# Designing a nanobody against a cyanovirin-N domain protein

The target is a cyanovirin-N domain-containing protein from Staphylotrichum.

Target sequence: MESFSNFHTSAKDIRVEEGHILAARLYDPLDKRSHYTSIDLNHCIGNVDGHFQWGAENFTESAENIRLSLEGPDSVPMLHAELKNSRGQFVDAEVNLSEHIGNRDASFLLDPECRPRSSM

Starting nanobody, numbered sequentially along the chain: DVQLQASGGGSVQAGGSLRLSCVASQNISDFADMGWYRQVPGSQRERVALIQGGRIESAGSVEGRFTISRDNAKNSIYLQMNNLKPEDSAVYYCRAISEGFYWGQGTQVTVSS

Co-folded model of the target and the binder:
Amino acid sequence: MESFSNFHTSAKDIRVEEGHILAARLYDPLDKRSHYTSIDLNHCIGNVDGHFQWGAENFTESAENIRLSLEGPDSVPMLHAELKNSRGQFVDAEVNLSEHIGNRDASFLLDPECRPRSSM
Amino acid sequence: DVQLQASGGGSVQAGGSLRLSCVASQNISDFADMGWYRQVPGSQRERVALIQGGRIESAGSVEGRFTISRDNAKNSIYLQMNNLKPEDSAVYYCRAISEGFYWGQGTQVTVSS
Repeated sequence: MESFSNFHTSAKDIRVEEGHILAARLYDPLDKRSHYTSIDLNHCIGNVDGHFQWGAENFTESAENIRLSLEGPDSVPMLHAELKNSRGQFVDAEVNLSEHIGNRDASFLLDPECRPRSSM
Repeated sequence: DVQLQASGGGSVQAGGSLRLSCVASQNISDFADMGWYRQVPGSQRERVALIQGGRIESAGSVEGRFTISRDNAKNSIYLQMNNLKPEDSAVYYCRAISEGFYWGQGTQVTVSS
């Protein structure tokens, strides 16, 4: 059964490159190895009024100080940034990247509900 | 583990000044990014001032009234707040970034009209 969440539980070396490329070594149960792969978060996350928004896009256009933090005892991959809100202020925002991203055979599996309509 | 202790908050009348201090538990020369943020209940933390890679920036919302500075010898950063307005009332936090992400405990600033 496919899971669209919790990629981090079968991942190593989780990082965000260039502010928007989520990269990791994901475990593939078919060959029992971990493989490098990546997904561009700008294709699935945007900024709506200073909040990360799944299903939107290009959050980096209005973000500063983007960073990843592995938080808590489960090393949950939290993306932090300062996002520009509708009043022009930069506000501190965060999102759990494992909310809508899973691992399918060493590939990032994005929740289909989070594909931005504007990119269709 | 890095600890940050912010102090210097208090009550002041509009037009007054306050200076906030934030003392780090380790050498602040190791931090690439340090800043001051403020928060009113129910809102996100707003960045008001930043030192990043030797650059100093302040938010447009404070209109040049706030100045951030650092003193590496005292492991401290400061926020000088002049010509305070009631809308500046908030809890103020300092933040440092290195390999980890560190927030200080907040200090309350209350500006009365």

All structures and effects on binding described here are computed, and none has been tested by experiment.

(1) The first variant combines L50I and Q52L in CDR2 with R95Y and F101K in CDR3. In the starting design, which serves as the baseline, binder L50 grazes target N65 and binder Q52 hydrogen-bonds to it. Binder R95 forms a salt bridge with target E82 near the like charge of target R67, against which binder F101 rests. Once all four substitutions are made, binding is expected to decrease. The variant cannot be placed reliably on the target and is dropped. Lost polar pairings or a lysine beside target R67 could be responsible, but the effects cannot be separated.

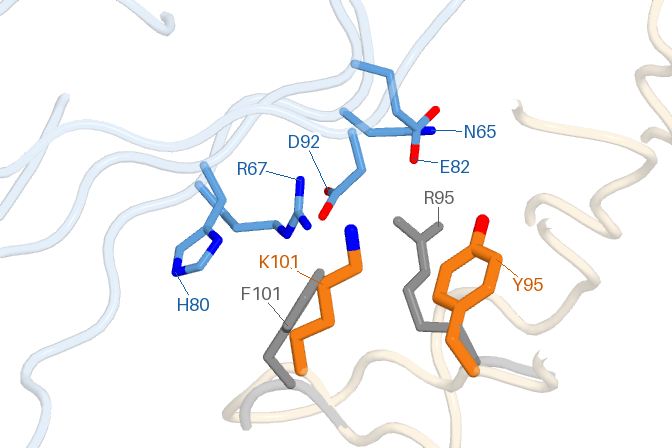
F101K and R95Y, overlaid on the baseline pose near target N65, R67, H80, E82 and D92, with old side chains gray, new ones orange and target residues blue. Only one of the repeated predictions is pictured each time, with dashes for its possible hydrogen bonds; only those that persist from model to model count as bonds in the text.

(2) L50Y changes only the CDR2 leucine that brushes N65, a loop residue of the target. Carrying this substitution, the modeled complex appears less stable than the baseline, so leucine stays. No dependable binding arrangement emerges. One possibility is that the bulky aromatic ring fits poorly where the leucine sat.

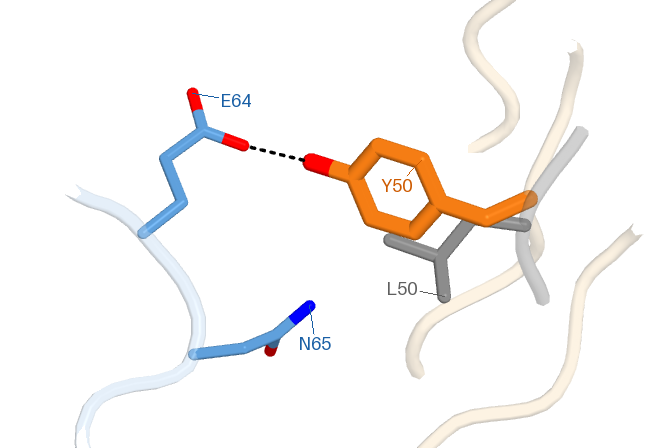
L50Y beside target E64 and N65.

(3) L50N replaces the same leucine, in marginal contact with target N65, with a small polar amide. When it is put into the binder, predicted affinity falls. The pose is again uncertain, and leucine is retained. Since both a larger and a more polar side chain fare worse, the position may depend on leucine's shape and hydrophobicity.

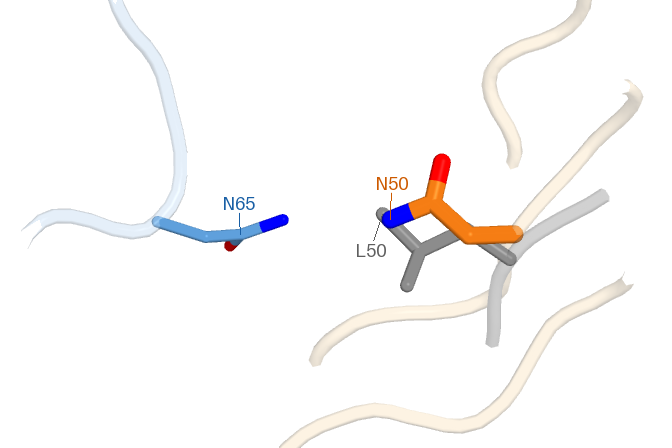
L50N beside target N65.

(4) A32E adds a negative charge in CDR1, where the alanine has no persistent contact with the target. In this variant, the interaction is predicted to strengthen, and A32E enters the baseline. The glutamate has no persistent partner in this model either, so direct contacts do not explain the gain. Longer-range attraction to target R67 is a possible contribution.

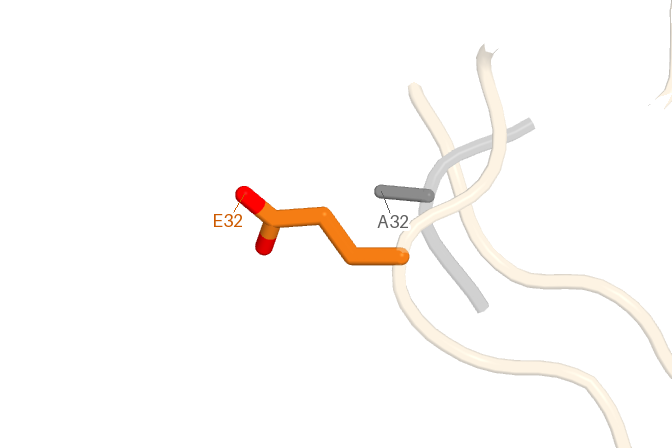
A32E, with no target residue near enough to draw.

(5) I56P puts proline in place of a CDR2 isoleucine that does not engage the target. The substitution leaves predicted binding about where it was. Proline also makes no lasting contact, and its backbone restriction seems to be tolerated in this setting. With no clear gain, the baseline keeps I56.

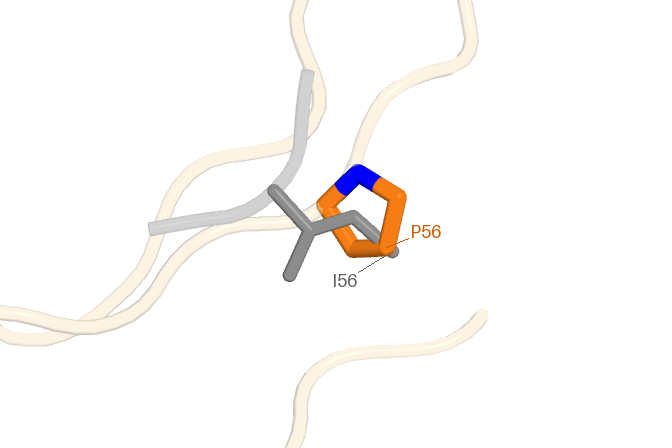
I56P, with no target residue near enough to draw.

(6) D33Q exchanges a CDR1 aspartate, which only skims target N65, for a longer, neutral amide. Predicted binding goes up sharply, and the baseline now carries A32E and D33Q. Binder Q33 hydrogen-bonds to target N65, while binder Q52 loses its own bond to that residue. Glutamine can both donate and accept hydrogen bonds, and its reach may suit N65 in this arrangement, although a swap of partners hardly accounts for so large a gain.

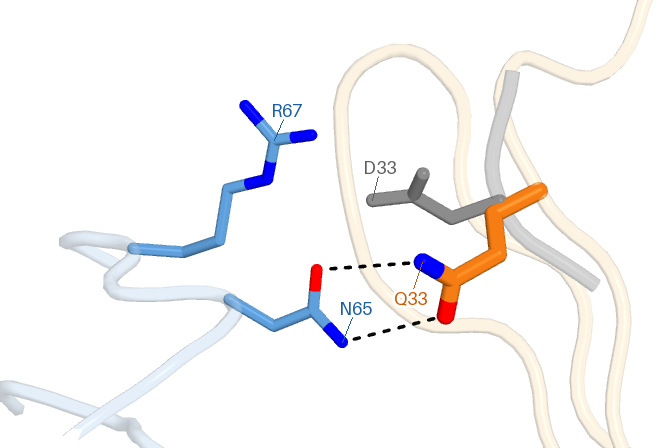
D33Q beside target N65 and R67.

(7) F101H alters the CDR3 phenylalanine, which in the current baseline lies against target N65, R67 and H80. Once histidine takes its place, binding is expected to decrease greatly. The model finds no reliable pose, and F101 is kept. Histidine is also aromatic but is smaller and more polar, which suggests that this patch needs a broad nonpolar ring to cover its side chains.

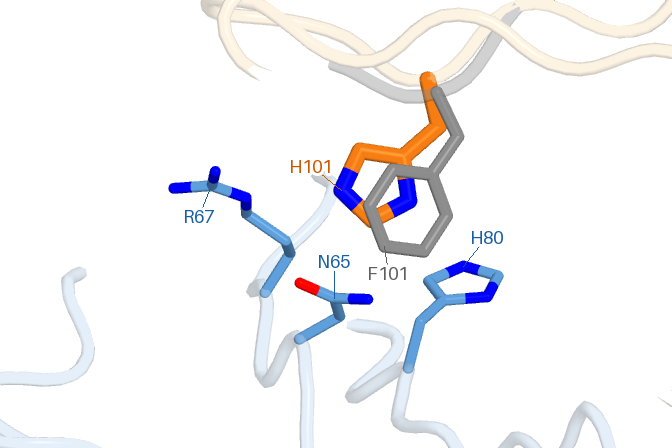
F101H, overlaid on the baseline pose near target N65, R67 and H80.

(8) M34V shortens a CDR1 methionine that has no regular contact with the target. With valine there, the computed complex appears less stable than the baseline, and the substitution is discarded. Valine does not engage the target either, so the contacts offer no explanation. This methionine commonly points into the nanobody core, where a short, branched replacement might shift the neighboring binder residues E32 and Q33.

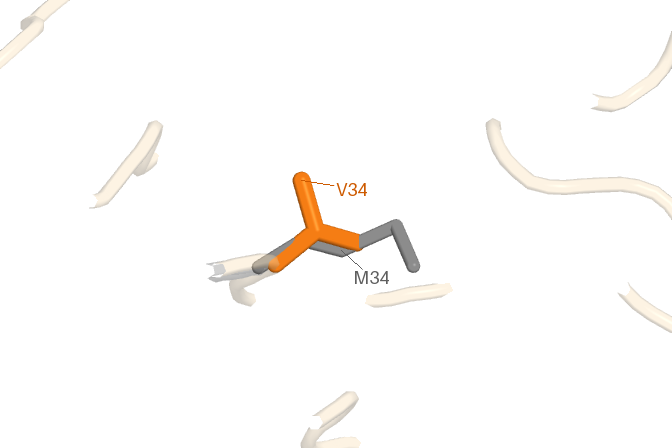
M34V, with no target residue near enough to draw.

(9) E32R and Q33F in CDR1 are combined with S98R and F101S in CDR3. In the present baseline, binder E32 has a salt bridge to target R67, and binder Q33 hydrogen-bonds to target N65. Binder S98 grazes target R67, while binder F101 covers target N65, R67 and H80. When these four substitutions are introduced, predicted affinity falls steeply. No trustworthy pose remains, and the baseline stands. Two new arginines could repel target R67, and the hydrogen-bonding amide and the ring at position 101 are both gone, so no single cause can be assigned.

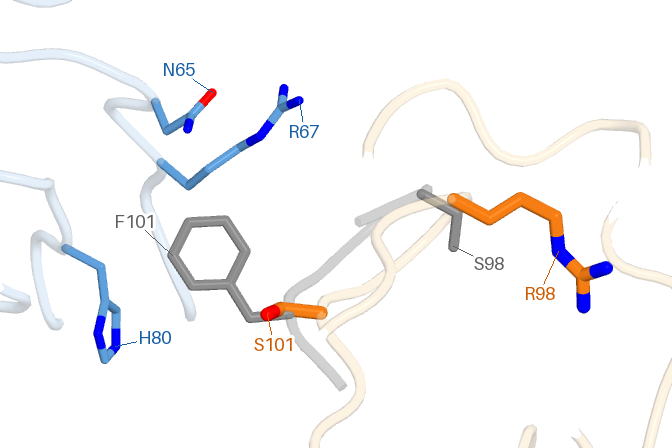
F101S and S98R, overlaid on the baseline pose near target N65, R67 and H80.

(10) E32L, Q33L, I97Y and S98N alter the same two loops. Beforehand, binder E32 pairs with target R67, which binder S98 touches lightly, and target N65 has a hydrogen bond with binder Q33 and sits against binder I97. In this variant, the modeled interaction is greatly weakened, and none of the substitutions is kept. Binder L32 and N98 have no lasting contacts, while L33 brushes target R67 and binder Y97 leans on it. Binder R95 gains a salt bridge to target D92. The new contacts probably cannot replace the polar pairings lost from CDR1, though the variant does not isolate that loss.

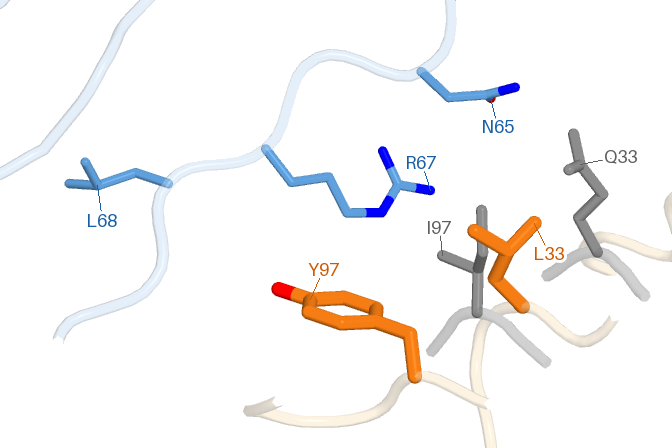
I97Y and Q33L near target N65, R67 and L68.

(11) R95N removes the CDR3 arginine that forms a salt bridge with E82, on a strand of the target. The substitution severely impairs predicted binding. The binder no longer has a well-defined position, and R95 stays. Asparagine is polar, but it presumably lacks the length and charge needed to hold the target carboxylate.

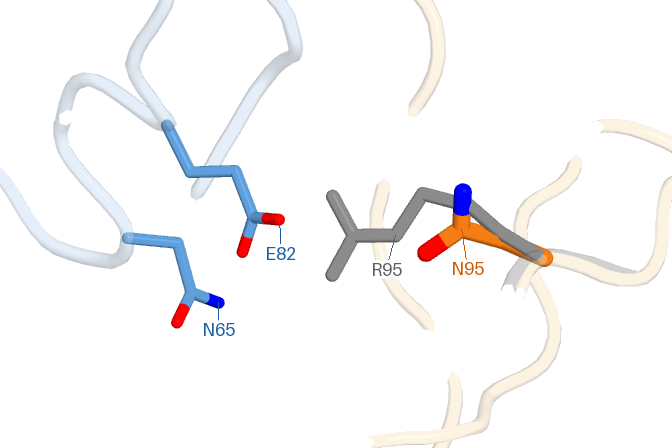
R95N, overlaid on the baseline pose near target N65 and E82.

(12) R95I replaces the same partner of target E82 with a branched hydrocarbon. Computed binding goes down by a wide margin. There is again no reliable pose, and the baseline is unchanged. That neither a neutral polar residue nor a hydrophobic one can stand in supports the inference that the salt bridge matters.

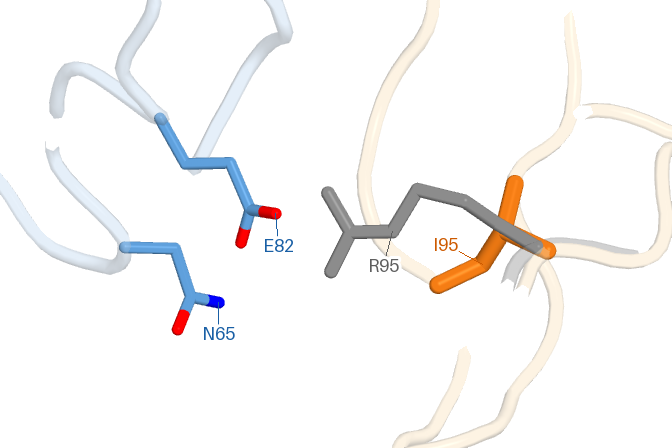
R95I, overlaid on the baseline pose near target N65 and E82.

(13) S98G removes the side chain of a CDR3 serine that just reaches target R67. Once glycine is in place, binding is expected to stay roughly level with the baseline, which keeps its serine. G98 has no lasting target contact. Binder E32 also loses its salt bridge to target R67, and binder F101 its contact with target H80. The contacts do not show why these losses cost so little, but neither pairing appears indispensable here.

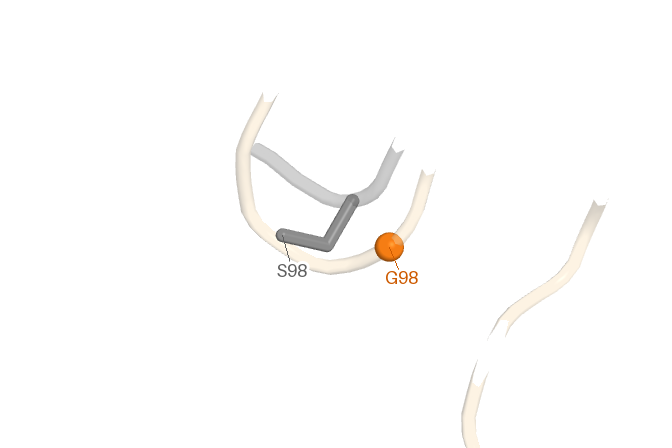
S98G, with no target residue near enough to draw.

(14) Q33D restores the original CDR1 aspartate, alongside R55K and E57T in CDR2 and E99G in CDR3. Of the four old residues, only Q33 consistently engages the target, through its hydrogen bond to N65. Carrying these substitutions, the modeled complex appears more stable, and the variant becomes the baseline. Binder D33 now joins E32 in forming a salt bridge with target R67, while binder K55, T57 and G99 make no regular contacts. Binder Q52 regains its hydrogen bond to target N65, binder Y37 settles against target D92, and binder R47 against target E82. Binder Q44 loses its bond to the backbone of target D92, and binder I97 leaves target N65. A pair of carboxylates suits an arginine, yet aspartate fared much worse than glutamine in the comparison of variant 6. Its value therefore seems to depend on the accompanying substitutions, which remove two negative charges and may let the loops adjust.

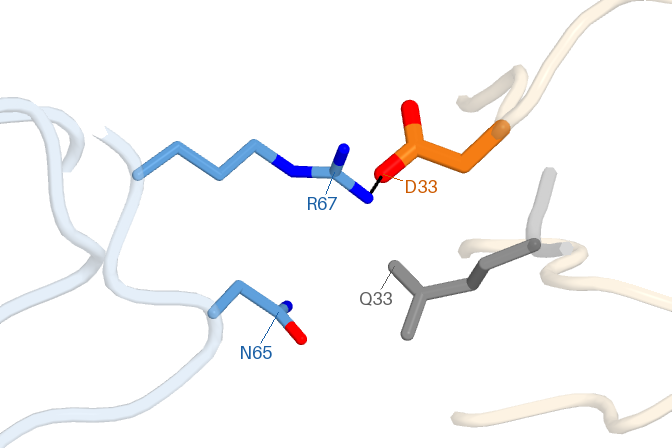
Q33D beside target N65 and R67.

(15) E32D, D33T, L50M and I97V span all three CDRs. Binder E32 and D33 form salt bridges with target R67, binder I97 rests against that arginine, and binder L50 skims target N65. When the four substitutions go into the binder, predicted affinity falls, and the baseline holds. Target R67 keeps a salt bridge with binder D32 and contact with binder V97, but has only a hydrogen bond with binder T33. Binder M50 lies against target N65, and binder R95 gains a salt bridge to target D92. Meanwhile, binder Y37 loses contact with target D92, and binder Q52 its bond to target N65. Reduced charge pairing or the disturbance around N65 could explain the decline, but neither is tested alone.

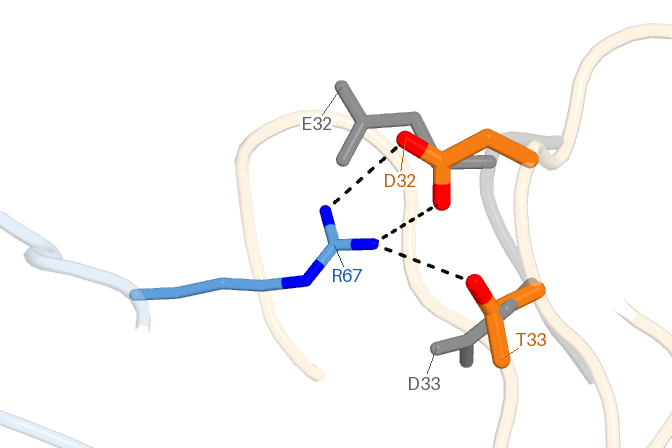
D33T and E32D beside target R67.

(16) I56P is now made between the new CDR2 residues K55 and T57, where the isoleucine still has no regular target contact. In this variant, the interaction is predicted to weaken, so I56 stays. Proline does not engage the target either, leaving the loss unexplained by contacts. Because the same substitution was about neutral in variant 5, the cost of restricting this backbone probably depends on the surrounding sequence.

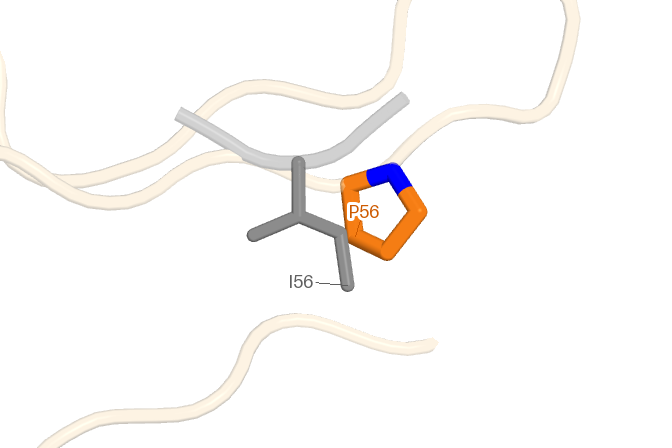
I56P, with no target residue near enough to draw.

The best design overall is variant 14, which is predicted to bind far better than the start and has a confidently modeled interface. It carries A32E, R55K, E57T and E99G, with position 33 back at aspartate.

Final nanobody: DVQLQASGGGSVQAGGSLRLSCVASQNISDFEDMGWYRQVPGSQRERVALIQGGKITSAGSVEGRFTISRDNAKNSIYLQMNNLKPEDSAVYYCRAISGGFYWGQGTQVTVSS

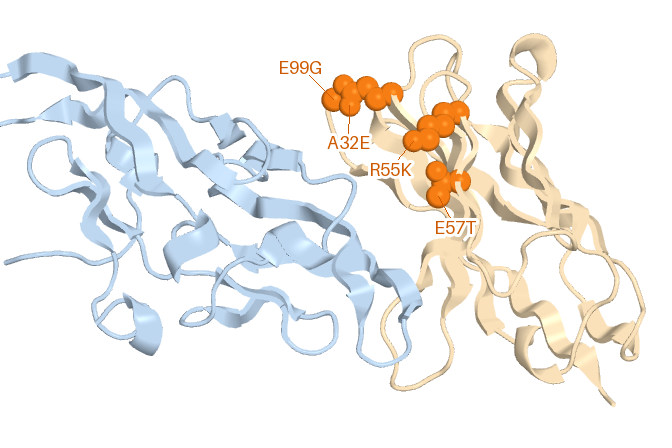
The final complex, with the target pale blue, the binder pale orange and side chains that differ from the start shown as orange spheres.

In the models, this target engages the nanobody's framework as well as its loops. Binder R45 and R47 form backbone hydrogen bonds with target D92 and F90, respectively, and the R47 side chain bridges to target E64 and E82. Binder Y37 hydrogen-bonds to target E82, and binder Q44 to target G50 and H51, while binder E46 and W103 rest against target Q89 and D92. These framework positions were never varied, so their importance is inferred from structure alone.

In the binder's loops, the predictions most clearly favor arginine at 95 to pair with target E82, and phenylalanine at 101 to cover target R67, S69 and H80. They also favor surrounding target R67 with an acidic residue at binder position 32 and an aliphatic one at 97, although 97 was never varied alone. Target N65 is best given an amide partner: either binder Q33, or binder Q52 when D33 pairs with target R67. The predictions favor keeping binder L50 and M34 despite their minimal contact. They disfavor a neutral residue at 95, a smaller polar one at 101, proline at 56 in the final sequence, and combinations that strip the polar contacts from CDR1 or crowd positive charge around target R67.